Side-chain substitutions in an antibody Fv against a CHRD domain-containing protein

The target is a CHRD domain-containing protein from Aurantiacibacter atlanticus, and the sequence used may represent a single domain. All structures and binding effects described here are computed, not measured.

Target sequence: MVLAQPVMAQQSVFIGVPMFSEYVPGNGGQENAAGDFDSEFDSANSRICYYLELNGVRNPIGLAIHRGEEGENGPQVVSLTLPNSPDEETCVTVDGDLIAEMAGARDDFYIIVTTPGNSDGAIRGQLSH

Starting Fv: VH: QVQLLESGAVLARPGTSVKISCKASGFNIKIRTVHWVKQRPGQGLEWIGGNDRNSGEPMYDPKFQGRVTITADTSTSTVFMELSSLRSEDTAVYYCARVSDGYFDYWGQGTLVTVSS VL: DIQMTQSPSSLSASVGDRVTITCKASQDISKFLSWYQQKPEKAPKSLIYYASLLDDGVPSRFSGSGSGTDYTLTISSLQPEDFATYYCLQFYSTPLTFGGGTKVEIK

This is the structural model for those sequences.
């Protein structure tokens, strides 16, 4: 019997990203700053839901995902909303094909938290970890 | 407020199984995982296992592999740990703990499991 | 498996003393180390993660340092409420492993 494969609704991929200042290329990060990003990448529903916890990050102004390998800066591909607290689950709408691409090629993407003094990120982490 | 509330103490016989629960409040257990830690009376802390937040698959310390199963019910926001083939050295307090950045930021109050013949 | 060797196993000190506790990893863990405090009959409480970052609400008398294989927790001026057992945890790779603990007793 050949089982008919359903049209694949992509299942959620859970991605946890430790973020540290040392991961920002060229010592561009904020000294003694760190963070944690825990997320569900839901390509089928075009959503990313997440928690963000920050330690020592002064004046965060942005949260974003960029295309780029470890050690390289690259273009922003997703703008994320900074949560109001570390215990608030925040969700944003993102193109499902982009979500699937990021979840399938985690080494090629990184997340950053930006501040006025750290334009390439105060802290950063690859989606692959 | 983040809270982890564990089920009550258990008295069990060797060779049987125990299943203890950890009800999580204040966060989504699908996204933030809960792991389990063992502490024998007068002894140190020992990691048992939990879901890897990057793969979503359960991982266990080899010492417990084959005897432990960690599951979750997202509709009740509850994580379970089942330990089978109980031995006297399984007498311990079992903590559930929430993972953040690879470490444990919130802990349950602990569940005492006593294994006696 | 990464083994964590914590020392000393116990110590006695007076209020106001500087206390130093060490953990040595069997391999480089790249600062993926956290410290916990556990009082009798209580769950552990997180103090420090990533070797040196204080968790929220932790008094500034606690500090952590180290890199590679050698890590240190310092209490700069011991207080009566610091009577507890302290553990390190490496979270560089699974299985996660704790140090054996250091019991701090107040004289």
């Amino acid at each position: 019997m050949v089982l008919a494969q359903p049209v694949m609704a992509q299942q959620s991929v859970f991605i946890g990203v430790p973020m540290f200042s040392e991961y920002v290329p060229g010592n561009g990060g904020q000294e003694n700053a760190a963070g944690d990003f825990d997320s569900e990448f839901d390509s089928a529903n075009s959503r990313i839901c997440y928690y963000l916890e920050l330690n020592g990050v002064r004046n965060p102004i942005g949260l974003a995902i960029h295309r780029g390998e470890e050690g390289e800066n690259g273009p922003q591909v997703v703008s994320l909303t900074l949560p109001n607290s570390p215990d608030e689950e925040t969700c944003v709408t993102v193109d499902g094909d982009l979500i699937a691409e990021m979840a399938g090629a985690r080494d090629d993407f990184y997340i950053i938290v930006t501040t006025p003094g750290n334009s390439d990120g105060a802290i950063r982490g690859q989606l692959s970890h | 407020q983040v809270q982890l509330l564990e089920s009550g103490a258990v008295l069990a016989r060797p060779g049987t199984s125990v299943k203890i629960s950890c009800k999580a409040s204040g966060f989504n257990i699908k996204i933030r995982t809960v792991h389990w830690v063992k502490q024998r009376p007068g002894q140190g802390l020992e990691w048992i296992g939990g879901n890897d937040r990057n793969s979503g698959e359960p991982m266990y310390d080899p010492k417990f592999q084959g005897r432990v199963t960690i599951t979750a019910d997202t509709s009740t926001s509850t994580v379970f740990m089942e330990l089978s083939s109980l031995r006297s050295e399984d007498t311990a307090v079992y903590y559930c703990a929430r993972v953040s950045d690879g470490y444990f930021d919130y802990w349950g109050q602990g569940t005492l499991v006593t294994v006696s013949s | 498996d990464i083994q964590m060797t914590q020392s000393p196993s116990s110590l006695s000190a007076s209020v106001g003393d500087r206390v130093t506790i060490t953990c040595k990893a069997s391999q480089d863990i790249s600062k993926f180390l956290s410290w916990y405090q556990q009082k009798p009959e209580k769950a552990p409480k997180s103090l420090i993660y990533y070797a040196s970052l204080l968790d929220d609400g932790v008094p500034s008398r606690f500090s952590g340092s180290g890199s590679g294989t050698d890590y240190t927790l310092t209490i700069s001026s011991l207080q009566p409420e610091d009577f507890a057992t302290y553990y390190c945890l490496q979270f560089y790779s699974t299985p996660l492993t704790f140090g054996g603990g250091t019991k701090v007793e107040i004289k």

Numbering is sequential along each chain rather than by an antibody scheme. Antibody residues are marked heavy or light, and all others belong to the target.

The starting Fv lies across a group of target strands rich in acidic side chains. In CDR-H1, heavy Lys30 forms a salt bridge with Glu40, and heavy Ile31 rests against Asp38, Ser39, Glu40, Cys49, Tyr51 and Glu89. Heavy Arg32 pairs with Asp36, Asp38 and Glu53, while heavy Arg53 in CDR-H2 also reaches both aspartates. In CDR-H3, heavy Asp101 sits close to the like charge of Asp36. The light chain meets Phe20, Glu22 and Asn55.

1. With phenylalanine in place of heavy Arg32, predicted affinity is far lower than that of the starting design. The variant cannot be placed reliably on the target, so its contacts are unknown. A rigid, nonpolar ring probably suits the surrounding carboxylates poorly, whereas arginine forms salt bridges with them.

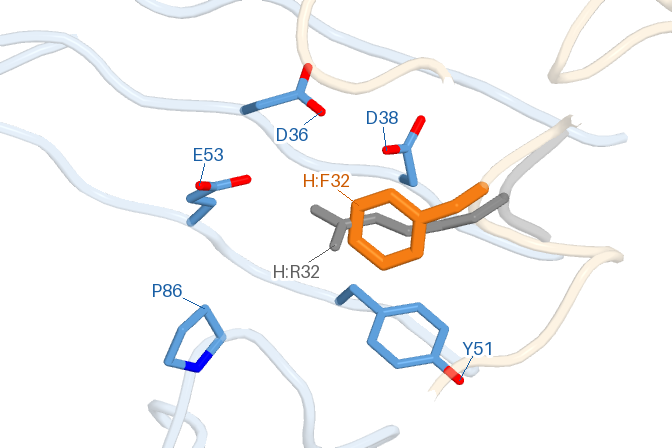
Phenylalanine in place of heavy Arg32, overlaid on the earlier pose near Asp36, Asp38, Tyr51 and Glu53, with the old side chain gray, the new one orange and target residues blue. Only one of the repeated predictions is pictured each time, with dashes for its possible hydrogen bonds; only those that persist from model to model count as bonds in the text.

2. Tyrosine in place of heavy Lys30 gives a variant expected to be a weaker binder than the starting design. The ring touches both Phe14 and Glu40 but cannot reproduce the salt bridge to the latter. Light Tyr49 also loses its hydrogen bond to Asn55. The result suggests that charge is useful at heavy position 30.

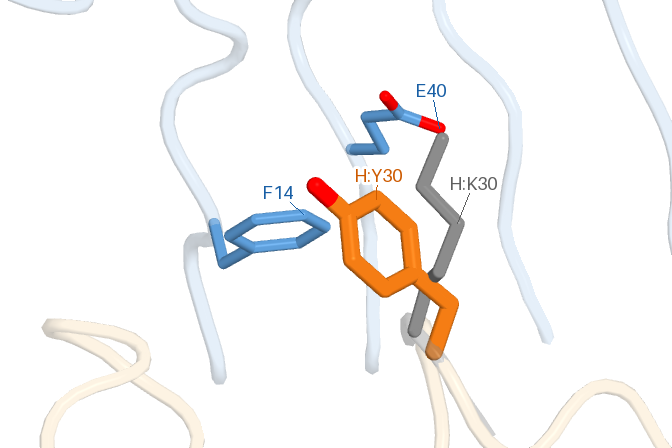
Tyrosine in place of heavy Lys30, beside Phe14 and Glu40.

3. Methionine in place of heavy Asp101, tyrosine in place of light Phe32 and alanine in place of light Asp55 leave predicted affinity about the same. Losing the two aspartates removes negative charge near Asp36 and Glu53. The methionine trades contact with Pro18 for Ala34, Gly35, Glu53 and Asn55, and the tyrosine adds a hydrogen bond to Tyr23. Elsewhere, heavy Arg98 gains a salt bridge to Glu53, but heavy Asn28 loses its hydrogen bond to Glu89. Gains and losses may cancel, and the starting design is retained.

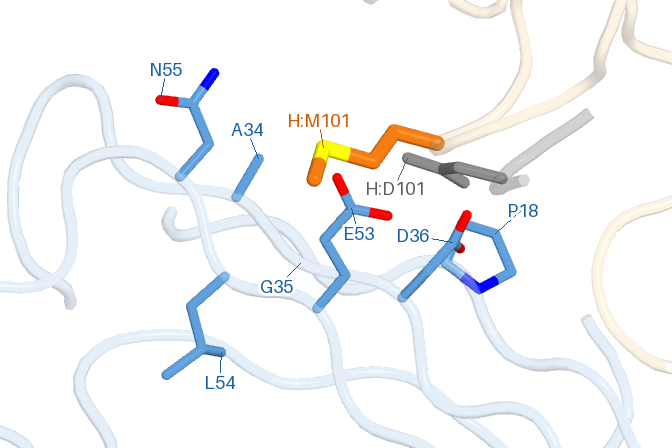
Methionine in place of heavy Asp101, with Pro18, Ala34, Gly35, Asp36, Glu53 and Asn55.

4. A variant with glutamine in place of heavy Arg32, serine in place of heavy Asp101 and tryptophan in place of light Leu96 is predicted to bind more tightly. It becomes the best design so far. The glutamine gives up the salt bridges but stays against Asp38 and Tyr51, so a positive charge is not essential there in this combination. The serine removes a like charge beside Asp36 and hydrogen-bonds to Glu53, while the tryptophan makes no lasting target contact. Relief of repulsion is a plausible benefit, although variant 3 removes the same charge without a net gain, and no one substitution can take the credit.

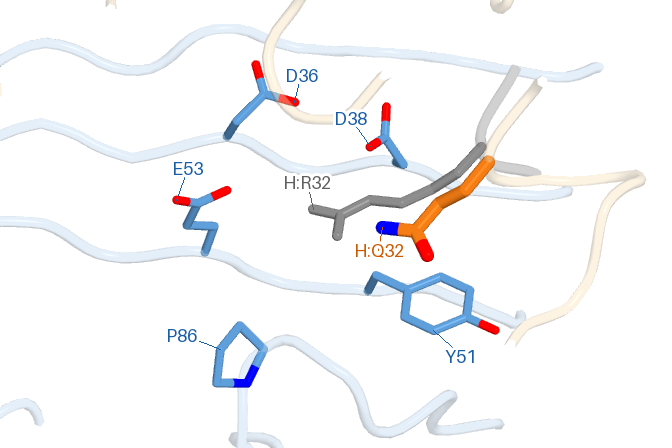
Glutamine in place of heavy Arg32, among Asp36, Asp38, Tyr51 and Glu53.

5. Valine in place of heavy Asn28, with methionine in place of light Tyr50, is expected to make a much weaker binder than the best design so far. No dependable binding geometry emerges. In the parent, the asparagine hydrogen-bonds to Glu89 and, through its backbone, to Tyr51. The tyrosine, in CDR-L2, lies against Pro18 and Phe20 and hydrogen-bonds to Asp36. Neither new side chain offers a comparable polar group, and either loss could matter.

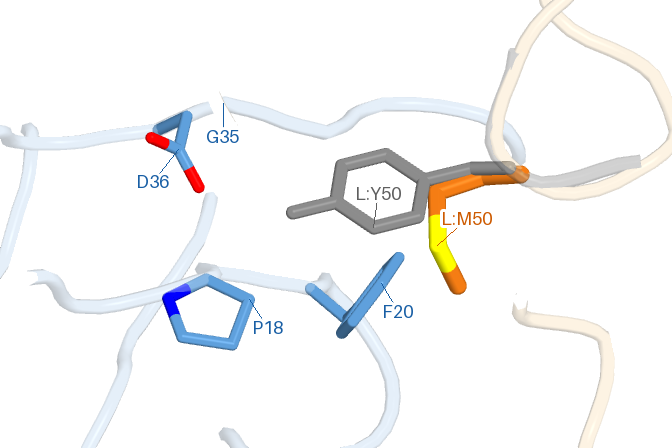
Methionine in place of light Tyr50, overlaid on the earlier pose near Pro18, Phe20 and Asp36.

6. With glycine in place of heavy Ser101, phenylalanine in place of light Tyr49 and tyrosine in place of light Leu53, predicted affinity is essentially unchanged. The first two substitutions remove hydroxyls, and with them hydrogen bonds to Glu53 and Asn55. The new tyrosine reaches Phe20, Ala33 and Ala34, whereas the leucine touches Asn55. This added surface may offset the lost bonds, and variant 4 remains the parent.

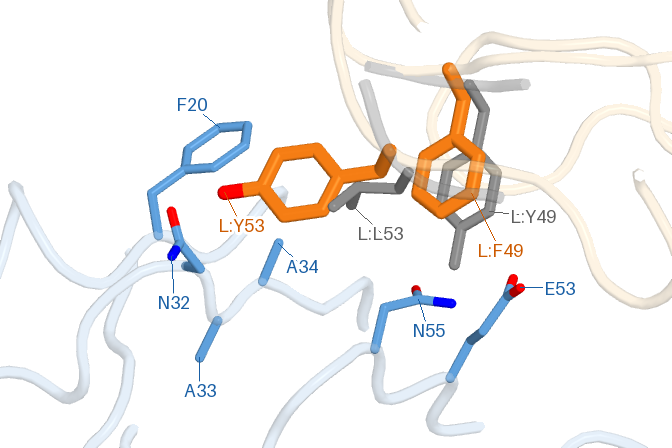
Tyrosine in place of light Leu53 and phenylalanine in place of light Tyr49, with Phe20, Ala33, Ala34, Glu53 and Asn55.

7. Tyrosine in place of heavy Arg98, asparagine in place of light Tyr50 and aspartate in place of light Leu53 yield a variant predicted to bind far more weakly. Its position on the target is uncertain. The substitutions remove the salt bridge to Asp87, take a ring away from Pro18 and Phe20, and bring negative charge toward an acidic surface. Their effects cannot be separated.

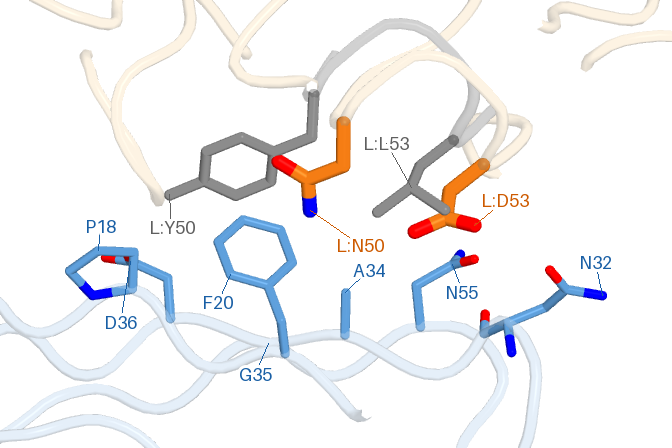
Asparagine in place of light Tyr50 and aspartate in place of light Leu53, near Pro18, Phe20, Asp36 and Asn55.

8. When glutamate stands in place of heavy Arg53, and tyrosines in place of heavy Ser100 and heavy Ser101, predicted affinity is much lower. The model finds no convincing complex. Reversing the charge that faces Asp36 and Asp38 probably turns attraction into repulsion. The large rings may also crowd the space where the serines hydrogen-bond to Glu53.

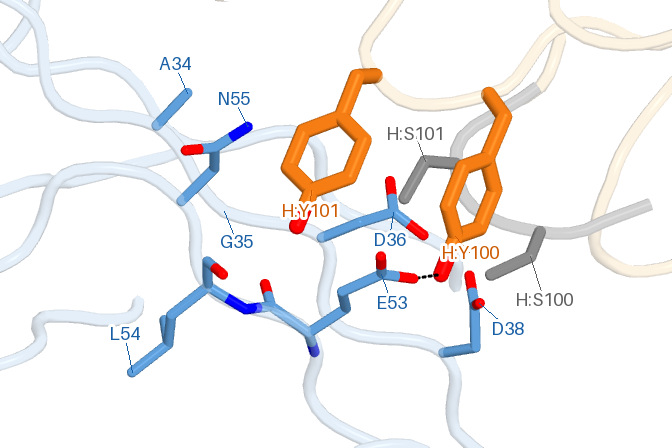
Tyrosines in place of heavy Ser100 and heavy Ser101, near Asp36, Asp38, Glu53 and Asn55.

9. Arginine in place of heavy Lys30, glutamate in place of heavy Gln32 and phenylalanine in place of heavy Tyr103 are expected to produce a far weaker binder. The Fv shifts on the target. The arginine touches Phe14 but misses the salt bridge to Glu40, so positive charge alone does not secure that pairing. The glutamate puts a like charge beside Asp38, and the phenylalanine lacks the hydroxyl that bonds to Glu53. Heavy Asn28 also loses its hydrogen bonds to Tyr51 and Glu89.

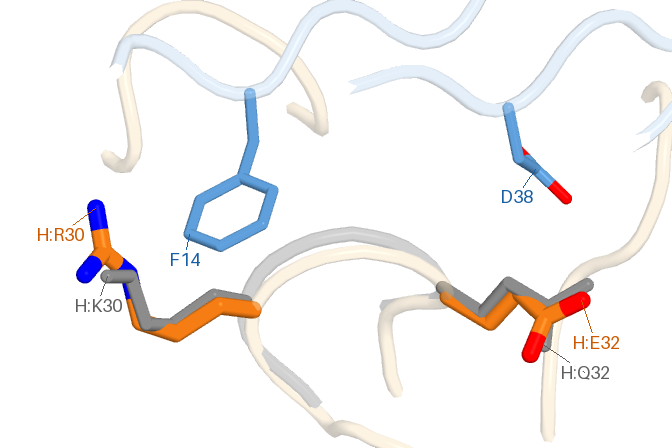
Glutamate in place of heavy Gln32 and arginine in place of heavy Lys30, with the earlier binder overlaid on the new pose beside Phe14 and Asp38.

10. A variant with leucine in place of heavy Lys30, proline in place of heavy Ile31 and arginine in place of heavy Gln32 is predicted to bind much more weakly. The arginine regains salt bridges to Asp38 and Glu53, but the leucine cannot pair with Glu40. The proline picks up Phe14 while losing Glu40 and Cys49, and it may constrain the CDR-H1 backbone. The restored salt bridges apparently do not compensate for the neighboring changes.

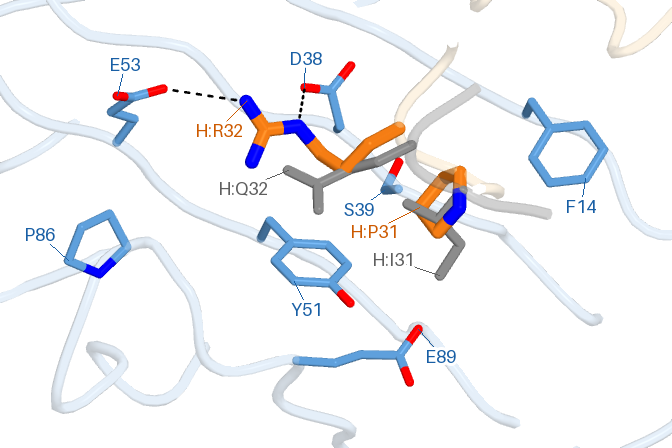
Proline in place of heavy Ile31 and arginine in place of heavy Gln32, with Phe14, Asp38, Ser39, Tyr51 and Glu53.

11. Predicted affinity is lower with serine in place of heavy Arg53. The short side chain only grazes Phe14, Ile15 and Gly16, and the salt bridges to Asp36 and Asp38 disappear. This single substitution supports a role for a long, positive side chain here, consistent with variant 8.

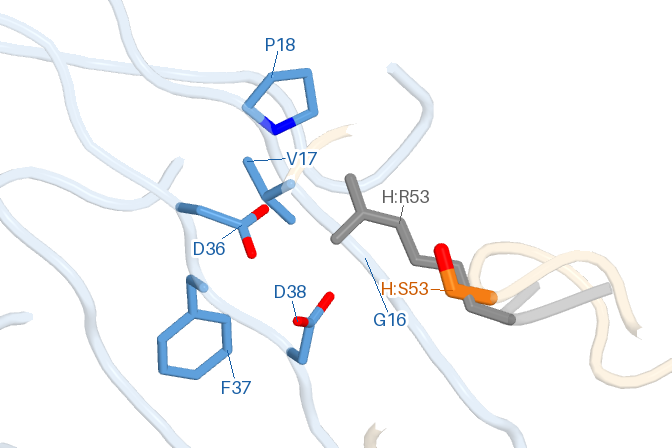
Serine in place of heavy Arg53, near Gly16, Asp36 and Asp38.

12. Valine in place of light Tyr50 is expected to make the Fv a much weaker binder. It still touches Phe20 but loses both Pro18 and the hydrogen bond to Asp36. Together with variants 5 and 7, this suggests that the site needs the tyrosine's broad ring, its hydroxyl or both.

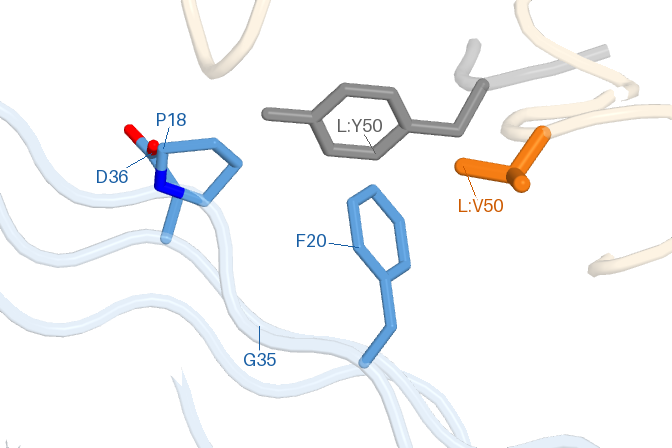
Valine in place of light Tyr50, beside Pro18, Phe20 and Asp36.

13. With phenylalanine in place of heavy Gly102, the Fv is predicted to bind more tightly, and this variant becomes the best design so far. The glycine has no persistent target contact, whereas the ring settles against Pro18, Phe20, Gly35 and Asp36. Heavy Gln32 also gains a hydrogen bond to Asp38. Covering the partly nonpolar patch seems to outweigh two losses: the salt bridge from heavy Arg98 to Asp87 and the hydrogen bond from heavy Ser100 to Glu53.

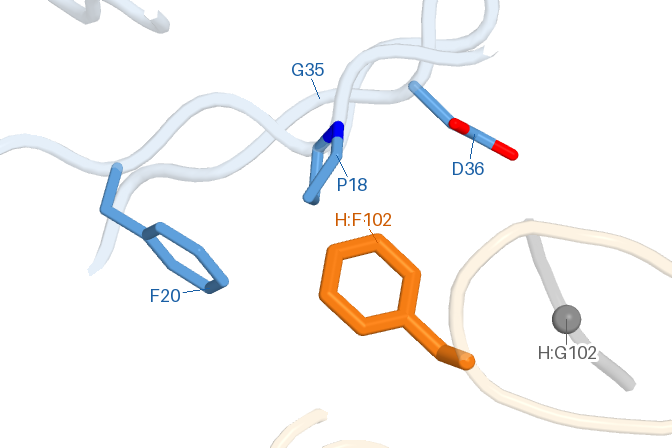
Phenylalanine in place of heavy Gly102, with Pro18, Phe20, Gly35 and Asp36.

14. Given valine in place of heavy Thr33 and leucine in place of light Phe91, predicted affinity is higher than for variant 13, and both substitutions are kept. Neither position contacts the target consistently, before or after. Heavy Tyr103 gains a hydrogen bond to Glu53, while heavy Gln32 loses its bond to Asp38. The contacts do not explain the gain, which may come from altered support for the loops.

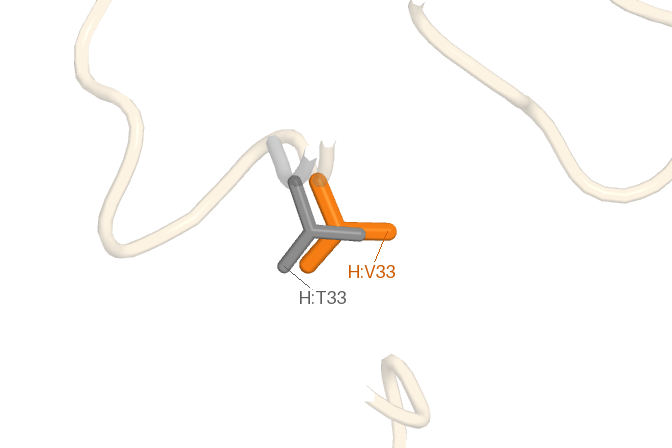
Valine in place of heavy Thr33, with no target residue close enough to draw.

Variant 14 is the best design overall. Its interface is modelled with confidence, and it is predicted to bind far more tightly than the starting Fv. It carries heavy Gln32, Val33, Ser101 and Phe102, together with light Leu91 and Trp96.

Final Fv: VH: QVQLLESGAVLARPGTSVKISCKASGFNIKIQVVHWVKQRPGQGLEWIGGNDRNSGEPMYDPKFQGRVTITADTSTSTVFMELSSLRSEDTAVYYCARVSSFYFDYWGQGTLVTVSS VL: DIQMTQSPSSLSASVGDRVTITCKASQDISKFLSWYQQKPEKAPKSLIYYASLLDDGVPSRFSGSGSGTDYTLTISSLQPEDFATYYCLQLYSTPWTFGGGTKVEIK

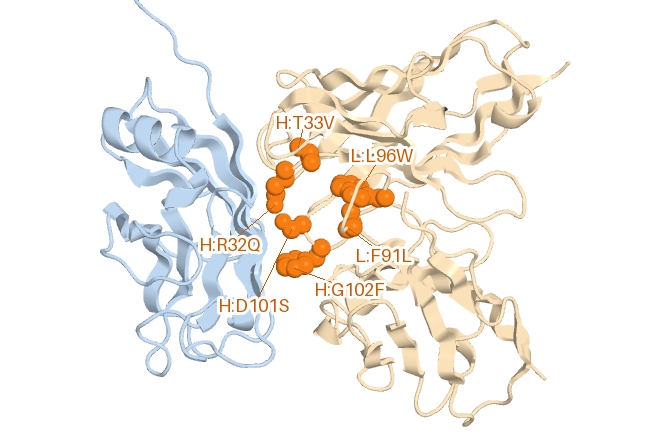
The whole final complex, with the target pale blue, the Fv pale orange and side chains that differ from the start as orange spheres.

Against this target, the predictions favor well-placed positive charges: heavy Lys30 opposite Glu40, and heavy Arg53 opposite Asp36 and Asp38. Neutral polar side chains suit other parts of the acidic face, with glutamine at heavy 32, serine at heavy 101 and heavy Tyr103 bonding to Glu53. Heavy Asn28 and Ile31 maintain contact around Tyr51 and Glu89, although neither is tested alone.

The patch around Pro18 and Phe20 favors aromatic rings, supplied by heavy Phe102 and light Tyr50, whose hydroxyl bonds to Glu22 in the final model. The predictions argue against phenylalanine at heavy 32, against shortening heavy Arg53 and against replacing heavy Lys30 or light Tyr50. Less directly, they also disfavor adding negative charge opposite Asp36 and Asp38.